A binder to this site on the molybdopterin synthase sulfur carrier subunit, a protein from the Bacteroidota/Chlorobiota group, faced a problem of mixed chemistry. Across a helix, a strand and the adjoining loops, nonpolar side chains lay close to acids, amides and arginines. Covering the nonpolar surface without stranding or repelling its polar neighbors was the challenge for the binder, a nanobody of 120 residues.

Target sequence: MKITLRLFSVARDLAGFREQTMEIPAGSRAANILEILQDRNPKFAEWQHAVRIAVNQEYVSNDHPLHDGDDVAVIPPVSGG

Starting nanobody sequence: DVQLVESGGGLVQPGGSLRLSCAASGDTSNILVTGWYRQAPGKQRELVATIFKRGGLNYADSVKGRFTISRDNAKNTVYLQMNSLRPEDTAVYYCNAFVDIGLLNLRVYWGQGTLVTVSS

In silico complex, binder last:
Amino acid sequence: MKITLRLFSVARDLAGFREQTMEIPAGSRAANILEILQDRNPKFAEWQHAVRIAVNQEYVSNDHPLHDGDDVAVIPPVSGG
Amino acid sequence: DVQLVESGGGLVQPGGSLRLSCAASGDTSNILVTGWYRQAPGKQRELVATIFKRGGLNYADSVKGRFTISRDNAKNTVYLQMNSLRPEDTAVYYCNAFVDIGLLNLRVYWGQGTLVTVSS
């Protein structure tokens, strides 16, 4: 299935891109996006408990199932630190 | 490129068990997730289970509690242990792999499939 992955702030900086359409397995959940990002840049592990995932502009839990065409945003904490 | 070869299919009675293997070769270091799928005659291919490089697991509801996906990184092989098999599990089982070819541009590779028949 295809999703659009959008990265903001430090998540964008760590990944090296702002937005990507990507193919992932059907039945993938929001937590699996964090696993993929950690594999690309292990520094994501320092942020994994602080980032929030939004699917189609609504914050979701890590167990939230993803569907074809979902807009997935990775939103790190925005407060001054 | 990645090549995938499934094995372990066969004929088994209802209630029996089989273990499928998906051996990967080639540029395997960038495999992010490996999955098992099945296709019965006249039906669409459906997800059975996935395993992510960092350990995340997903299962179809129809196989939860009966099937277990696992991985041996030393052998570059992903397994599907199938227990309590039923006639409706009869299908060709395919493995696939999602490979990062750069900047999370994922390429999908498929095996050729292995037939599982569950019948008296």

Nothing here was measured: the structures were computed, and every judgment of binding was inferred from them. Residues are numbered sequentially along each chain, without an antibody numbering scheme.

In the starting model, the nanobody's CDR2 loop lay along the target helix from Asn32 to Asp39, CDR1 met the target's Pro25, Ile36 and Asp39, and CDR3 reached the target strand, Phe17 and Arg40. Each mutant was made from the working design, the best found up to that point, and compared with it.

## Mutant 1: F98K

The replacement F98K, in CDR3, was predicted to be damaging. Phe98 had rested against the target's Glu23, Ile24 and Pro25. Lysine reached the same residues but formed no salt bridge with Glu23, and the binder's Leu104 lost contact with the target's Arg40. A flexible, charged chain probably covered this patch less well than a flat ring. Phe98 was retained.

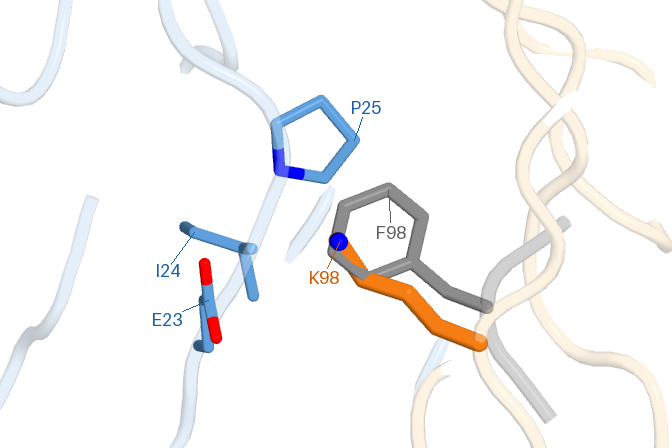
F98K beside the target's Glu23, Ile24 and Pro25, with the old side chain gray, the new one orange and target residues blue. The close-ups each come from a single predicted structure, whose polar contacts are dashed; the text follows the consensus of the predictions, so the two can differ.

## Mutant 2: F98Y

At the same position, F98Y was predicted to be advantageous. Tyrosine kept the packing on the target's Glu23, Ile24 and Pro25, while the binder's Phe52 gained contact with Glu35 on the target helix. The ring presumably preserved the fit against proline, and its hydroxyl may have suited the partly polar surroundings, although no new hydrogen bond appeared. This mutant became the working design.

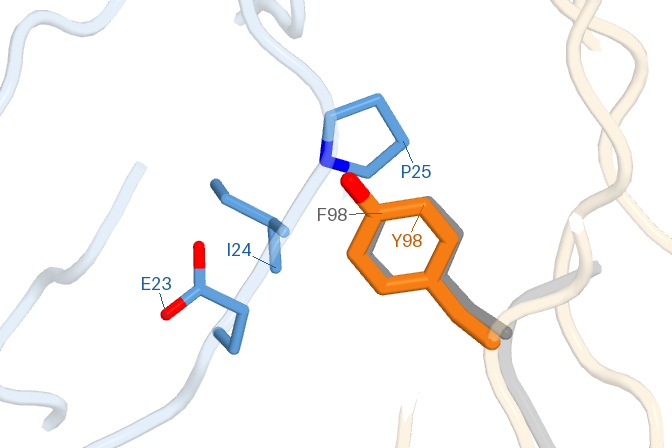
F98Y with the target's Glu23, Ile24 and Pro25.

## Mutant 3: L103K

L103K, in CDR3, was predicted to be tolerated, with no clear gain or loss. Leu103 had lain against the target's Phe17 and made a backbone hydrogen bond to its Gln20. Lysine gave up both and lay against the target's Arg40 instead, and the binder's Phe52 lost contact with the target's Glu35. The leucine's contacts therefore seemed replaceable, but the working design kept Leu103.

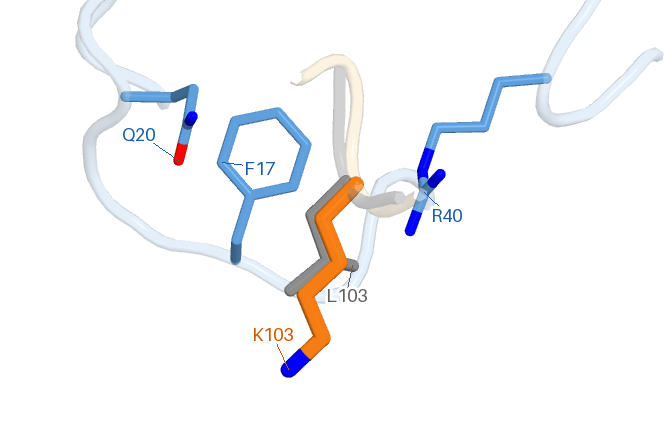
L103K among the target's Phe17, Gln20 and Arg40.

## Mutant 4: F52W

Enlarging a CDR2 ring through F52W was predicted to be damaging. Tryptophan kept phenylalanine's contacts with the target's Asn32, Glu35 and Ile36 and added Pro25. Around the target's Asp39, however, the binder's Leu32 gained contact, its Arg54 lost contact, and its Asp100 came close enough to bring two negative charges together. The binder's Leu103 also left the target's Phe17. The larger ring may have shifted the loops at a cost that outweighed its extra reach, and it was not adopted.

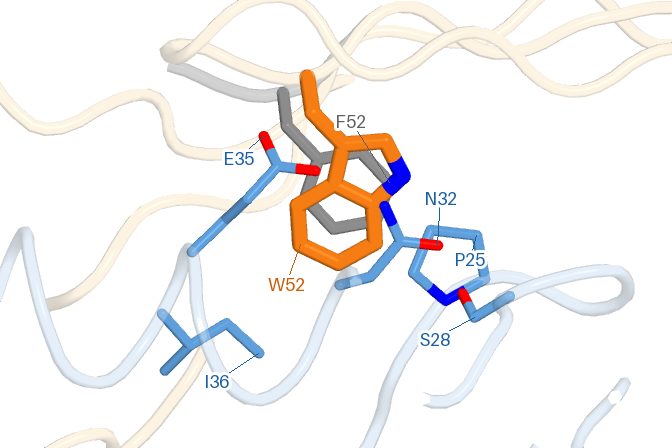
F52W with the target's Pro25, Ser28, Asn32, Glu35 and Ile36.

## Mutant 5: N105R

The CDR3 replacement N105R was predicted to be tolerated, leaving the design about level. Asparagine had only grazed the target's Gln20, and arginine did the same. Elsewhere, the binder's Leu32 gained packing on the target's Ile36, while its Phe52 lost the target's Glu35. A side chain so marginal to the interface probably had little influence, and Asn105 stayed.

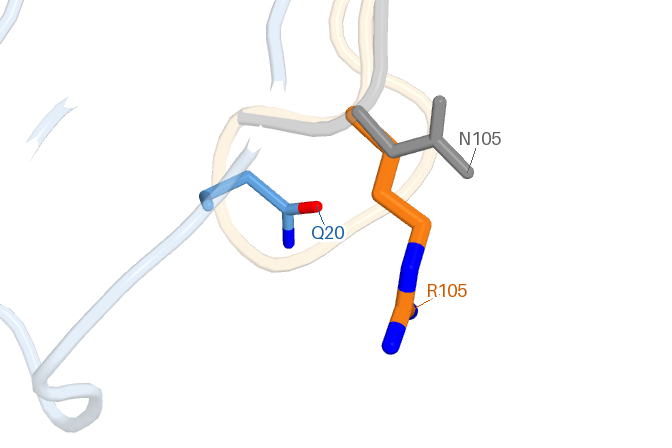
N105R next to the target's Gln20.

## Mutant 6: L57T

For L57T, in CDR2, the effect was predicted to be advantageous. Both leucine and threonine engaged the target's Arg29 through a backbone hydrogen bond, so the contacts did not explain the gain. Threonine is more polar and favors extended backbone conformations, which may have suited this stretch of the nanobody. Thr57 joined Tyr98 in the working design.

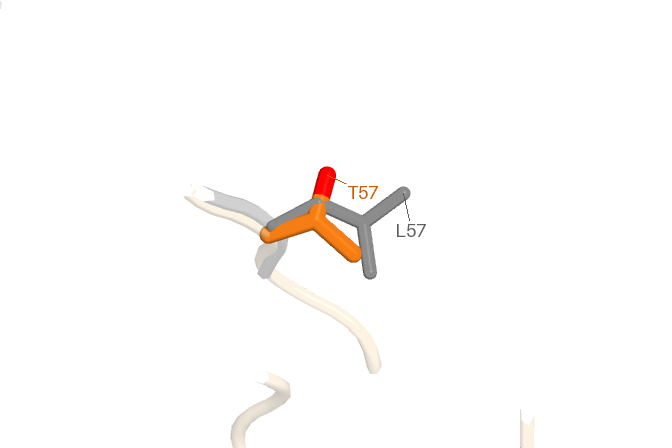
L57T, with no target residue near enough to be drawn.

## Mutant 7: N105R

Tried again with Thr57 present, N105R was predicted to be tolerated and made no appreciable difference. This time arginine packed against the target's Gln20, which asparagine had merely brushed, but the neighboring Leu104 lost contact with the target's Met22. The two changes may have offset each other. The working design was unchanged.

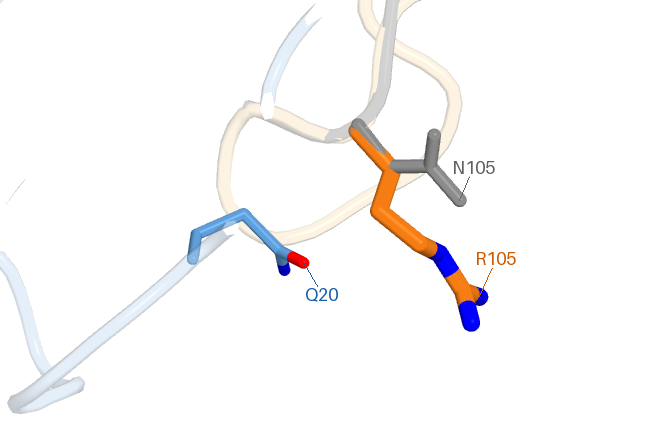
N105R in the Thr57 background, with the target's Gln20.

## Mutant 8: L32F

In CDR1, L32F was predicted to be severely damaging. Leu32 had made only glancing contact with the target's Ile36 and Asp39. Phenylalanine pressed against both, and the binder's Asn105 gained a hydrogen bond to the target's Gln20. Yet the binder's Phe52, Leu103 and Leu106 lost their packing on the target's Glu35, Phe17 and Met22, respectively. The bulky ring probably acted as a wedge, gaining local contact while loosening the other loops. It was discarded.

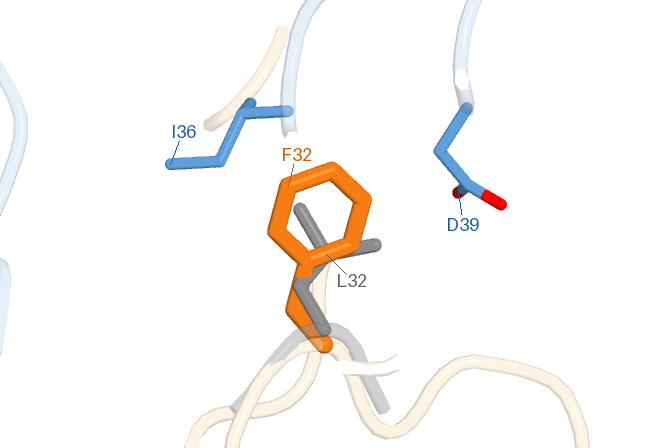
L32F facing the target's Ile36 and Asp39.

## Mutant 9: N58D

N58D, a change from amide to acid in CDR2, was predicted to be highly damaging. Asn58 had formed hydrogen bonds with the target's Arg29 and Asn32. The mutant could not be placed reliably on the target, so its contacts were unknown. Aspartate is nearly the same shape as asparagine, but it is charged and its side chain cannot donate a hydrogen bond. Either difference could have upset the pairing, even with an arginine nearby. Asn58 remained.

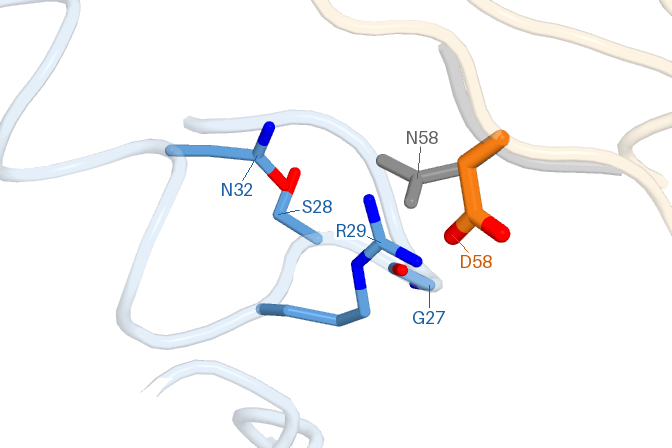
N58D laid onto the earlier design's pose, with the target's Gly27, Ser28, Arg29 and Asn32.

## Mutant 10: L106Y

Placing a ring in CDR3 with L106Y was predicted to be strongly damaging. Like leucine, tyrosine packed against the target's Met22 and Glu23. The binder's Leu32 gained contact with the target's Ile36, but its Phe52 and Leu103 lost the target's Glu35 and Phe17. These modest shifts did not fully account for the penalty; the longer, rigid side chain may have fitted poorly against the strand. The working design kept Leu106.

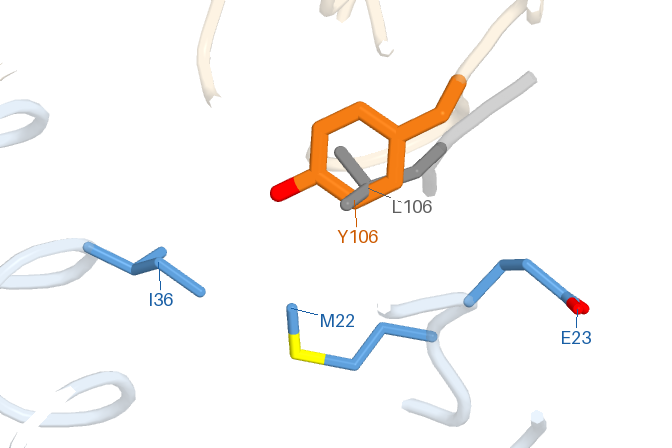
L106Y with the target's Met22, Glu23 and Ile36.

## Mutant 11: T57P

The CDR2 replacement T57P was predicted to be very damaging. Threonine's backbone hydrogen bond to the target's Arg29 disappeared, and proline held no consistent contact with the target. The binder's Gly56 also lost its backbone hydrogen bond to the target's Glu35, and Phe52 lost its packing there. Proline lacks an amide hydrogen and restricts the chain, so it probably disrupted a backbone arrangement that both leucine and threonine allowed. Thr57 was kept.

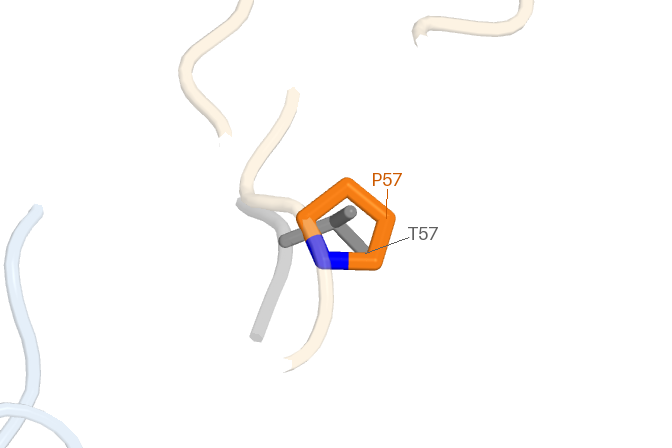
T57P, shown without target residues because none lay close enough.

## Mutant 12: G56L

Adding a side chain in CDR2 through G56L was predicted to be damaging. Leucine preserved glycine's backbone hydrogen bond to the target's Glu35 and packed against its Ala31 and Glu35. The binder's Arg54 and Gly55 even gained backbone hydrogen bonds to that glutamate, so the contacts did not explain the result. Glycine may have permitted a turn that leucine strained, and it stayed in the working design.

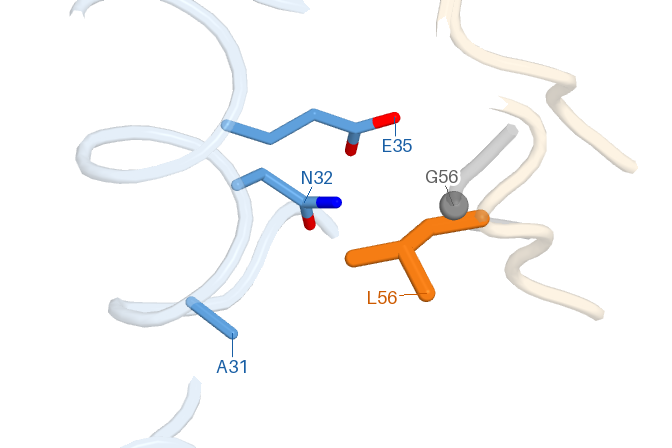
G56L near the target's Ala31, Asn32 and Glu35.

## Mutant 13: L32V

Shortening a CDR1 side chain with L32V was predicted to be advantageous. Where leucine had skimmed the target's Ile36 and Asp39, valine packed against Ile36 alone. The binder's Asp100 also gained a salt bridge with the target's Arg40. Together with the phenylalanine result, this suggested that a compact nonpolar group could meet the isoleucine while leaving CDR3 room to settle. Val32 was carried forward with Thr57 and Tyr98.

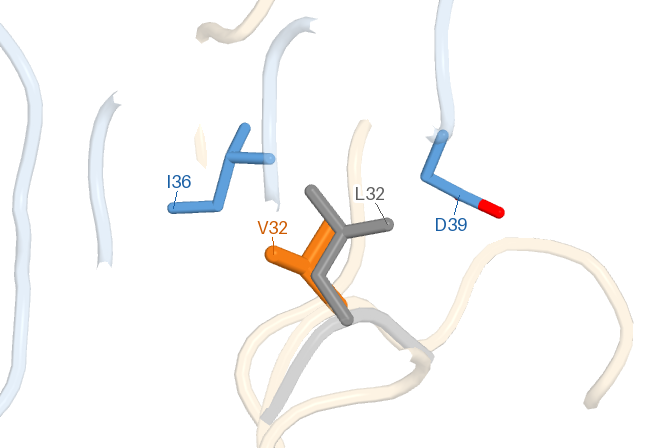
L32V facing the target's Ile36 and Asp39.

## Mutant 14: R54N

R54N, in CDR2, was predicted to be damaging. Arginine had stretched across the target's Glu35, Gln38 and Asp39, whereas asparagine made only a hydrogen bond to the backbone of Glu35. The binder's Phe52 and Gly56 lost their contacts with that glutamate, and Thr57 lost its backbone hydrogen bond to the target's Arg29. A long, positive side chain probably helped hold the loop against this acidic face of the helix. Arg54 was retained.

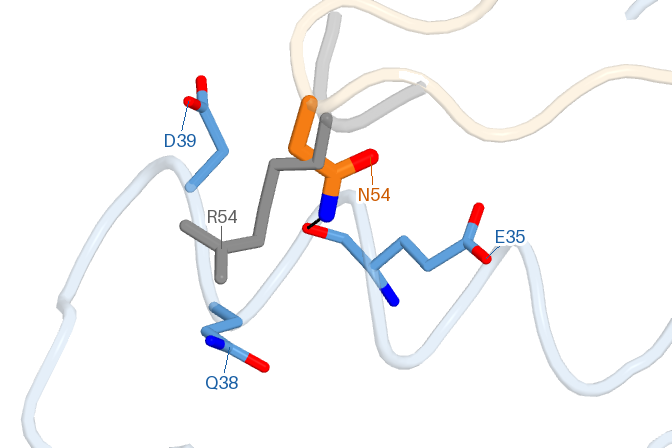
R54N alongside the target's Glu35, Gln38 and Asp39.

## Mutant 15: L104R

Introducing a charge into CDR3 with L104R was predicted to be severely damaging. Leu104 had nestled among the target's Phe17, Met22, Ile36 and Arg40. Arginine lost all that packing and made only a backbone hydrogen bond to Arg40, while the binder's Leu103 came away from Phe17. A largely nonpolar hollow bordered by a positive charge was probably a poor setting for a guanidinium group. The replacement was not kept.

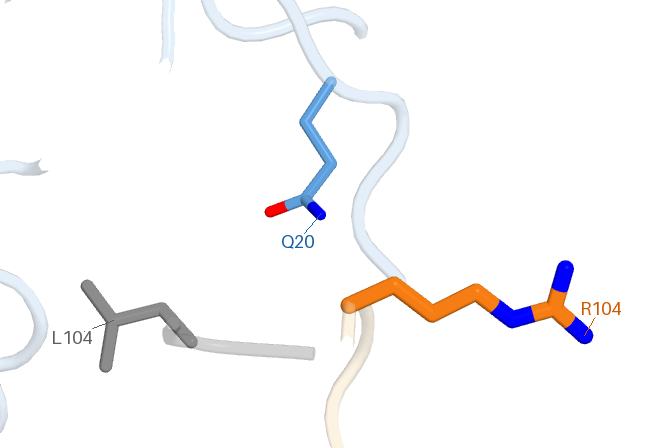
L104R with the target's Gln20, the old binder laid onto the new pose.

## Mutant 16: F52H

With F52H, in CDR2, the outcome was predicted to be highly damaging. Histidine touched the same target residues as phenylalanine, Asn32, Glu35 and Ile36, so the contacts alone offered no explanation. Its smaller, more polar ring may have covered Ile36 poorly and been costly to shield from water. Since tryptophan had also fared worse, both size and nonpolar character appeared to matter. Phe52 stayed.

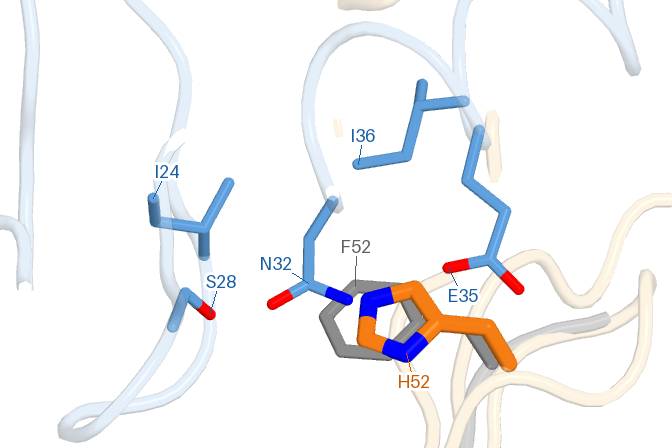
F52H with the target's Ile24, Ser28, Asn32, Glu35 and Ile36.

## The resulting design

The best design overall was mutant 13, carrying L32V/L57T/F98Y. It was predicted to be far better than the starting nanobody, and its interface was modelled with confidence.

Final nanobody sequence: DVQLVESGGGLVQPGGSLRLSCAASGDTSNIVVTGWYRQAPGKQRELVATIFKRGGTNYADSVKGRFTISRDNAKNTVYLQMNSLRPEDTAVYYCNAYVDIGLLNLRVYWGQGTLVTVSS

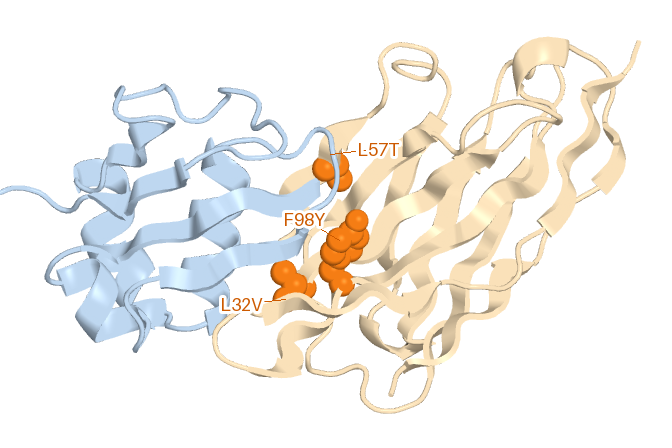
The whole final complex, with the target pale blue, the binder pale orange and the side chains that differ from the start as orange spheres.

## What the target asked of a binder

The predictions favored closely fitted nonpolar side chains around the target's Ile36: compact valine at binder position 32, phenylalanine at 52, and leucine at 104, which also reached the target's Phe17 and Met22. Along the target strand and Pro25, they favored tyrosine at binder position 98 and leucine at 106. The binder's Val33 and Thr50 also met Pro25 but were never varied.

At the polar margin, the predictions favored a long, basic Arg54 against the acidic helix, a neutral Asn58 to pair with the target's Arg29 and Asn32, and Gly56 and Thr57 for the CDR2 backbone hydrogen bonds. Salt bridges from the binder's Lys53 and Asp100 to the target's Asp39 and Arg40 completed the modelled interface, though neither binder residue was replaced. Binder positions 103 and 105 accepted a positive charge without benefit.

The changes to avoid, by these predictions, were added bulk at binder positions 32, 52, 56 and 106, histidine at 52, a short amide at 54, proline at 57, an acid at 58, and positive charge at 98 or 104. Extra contact was a poor guide by itself, since larger side chains repeatedly touched more of the target while predicted binding declined.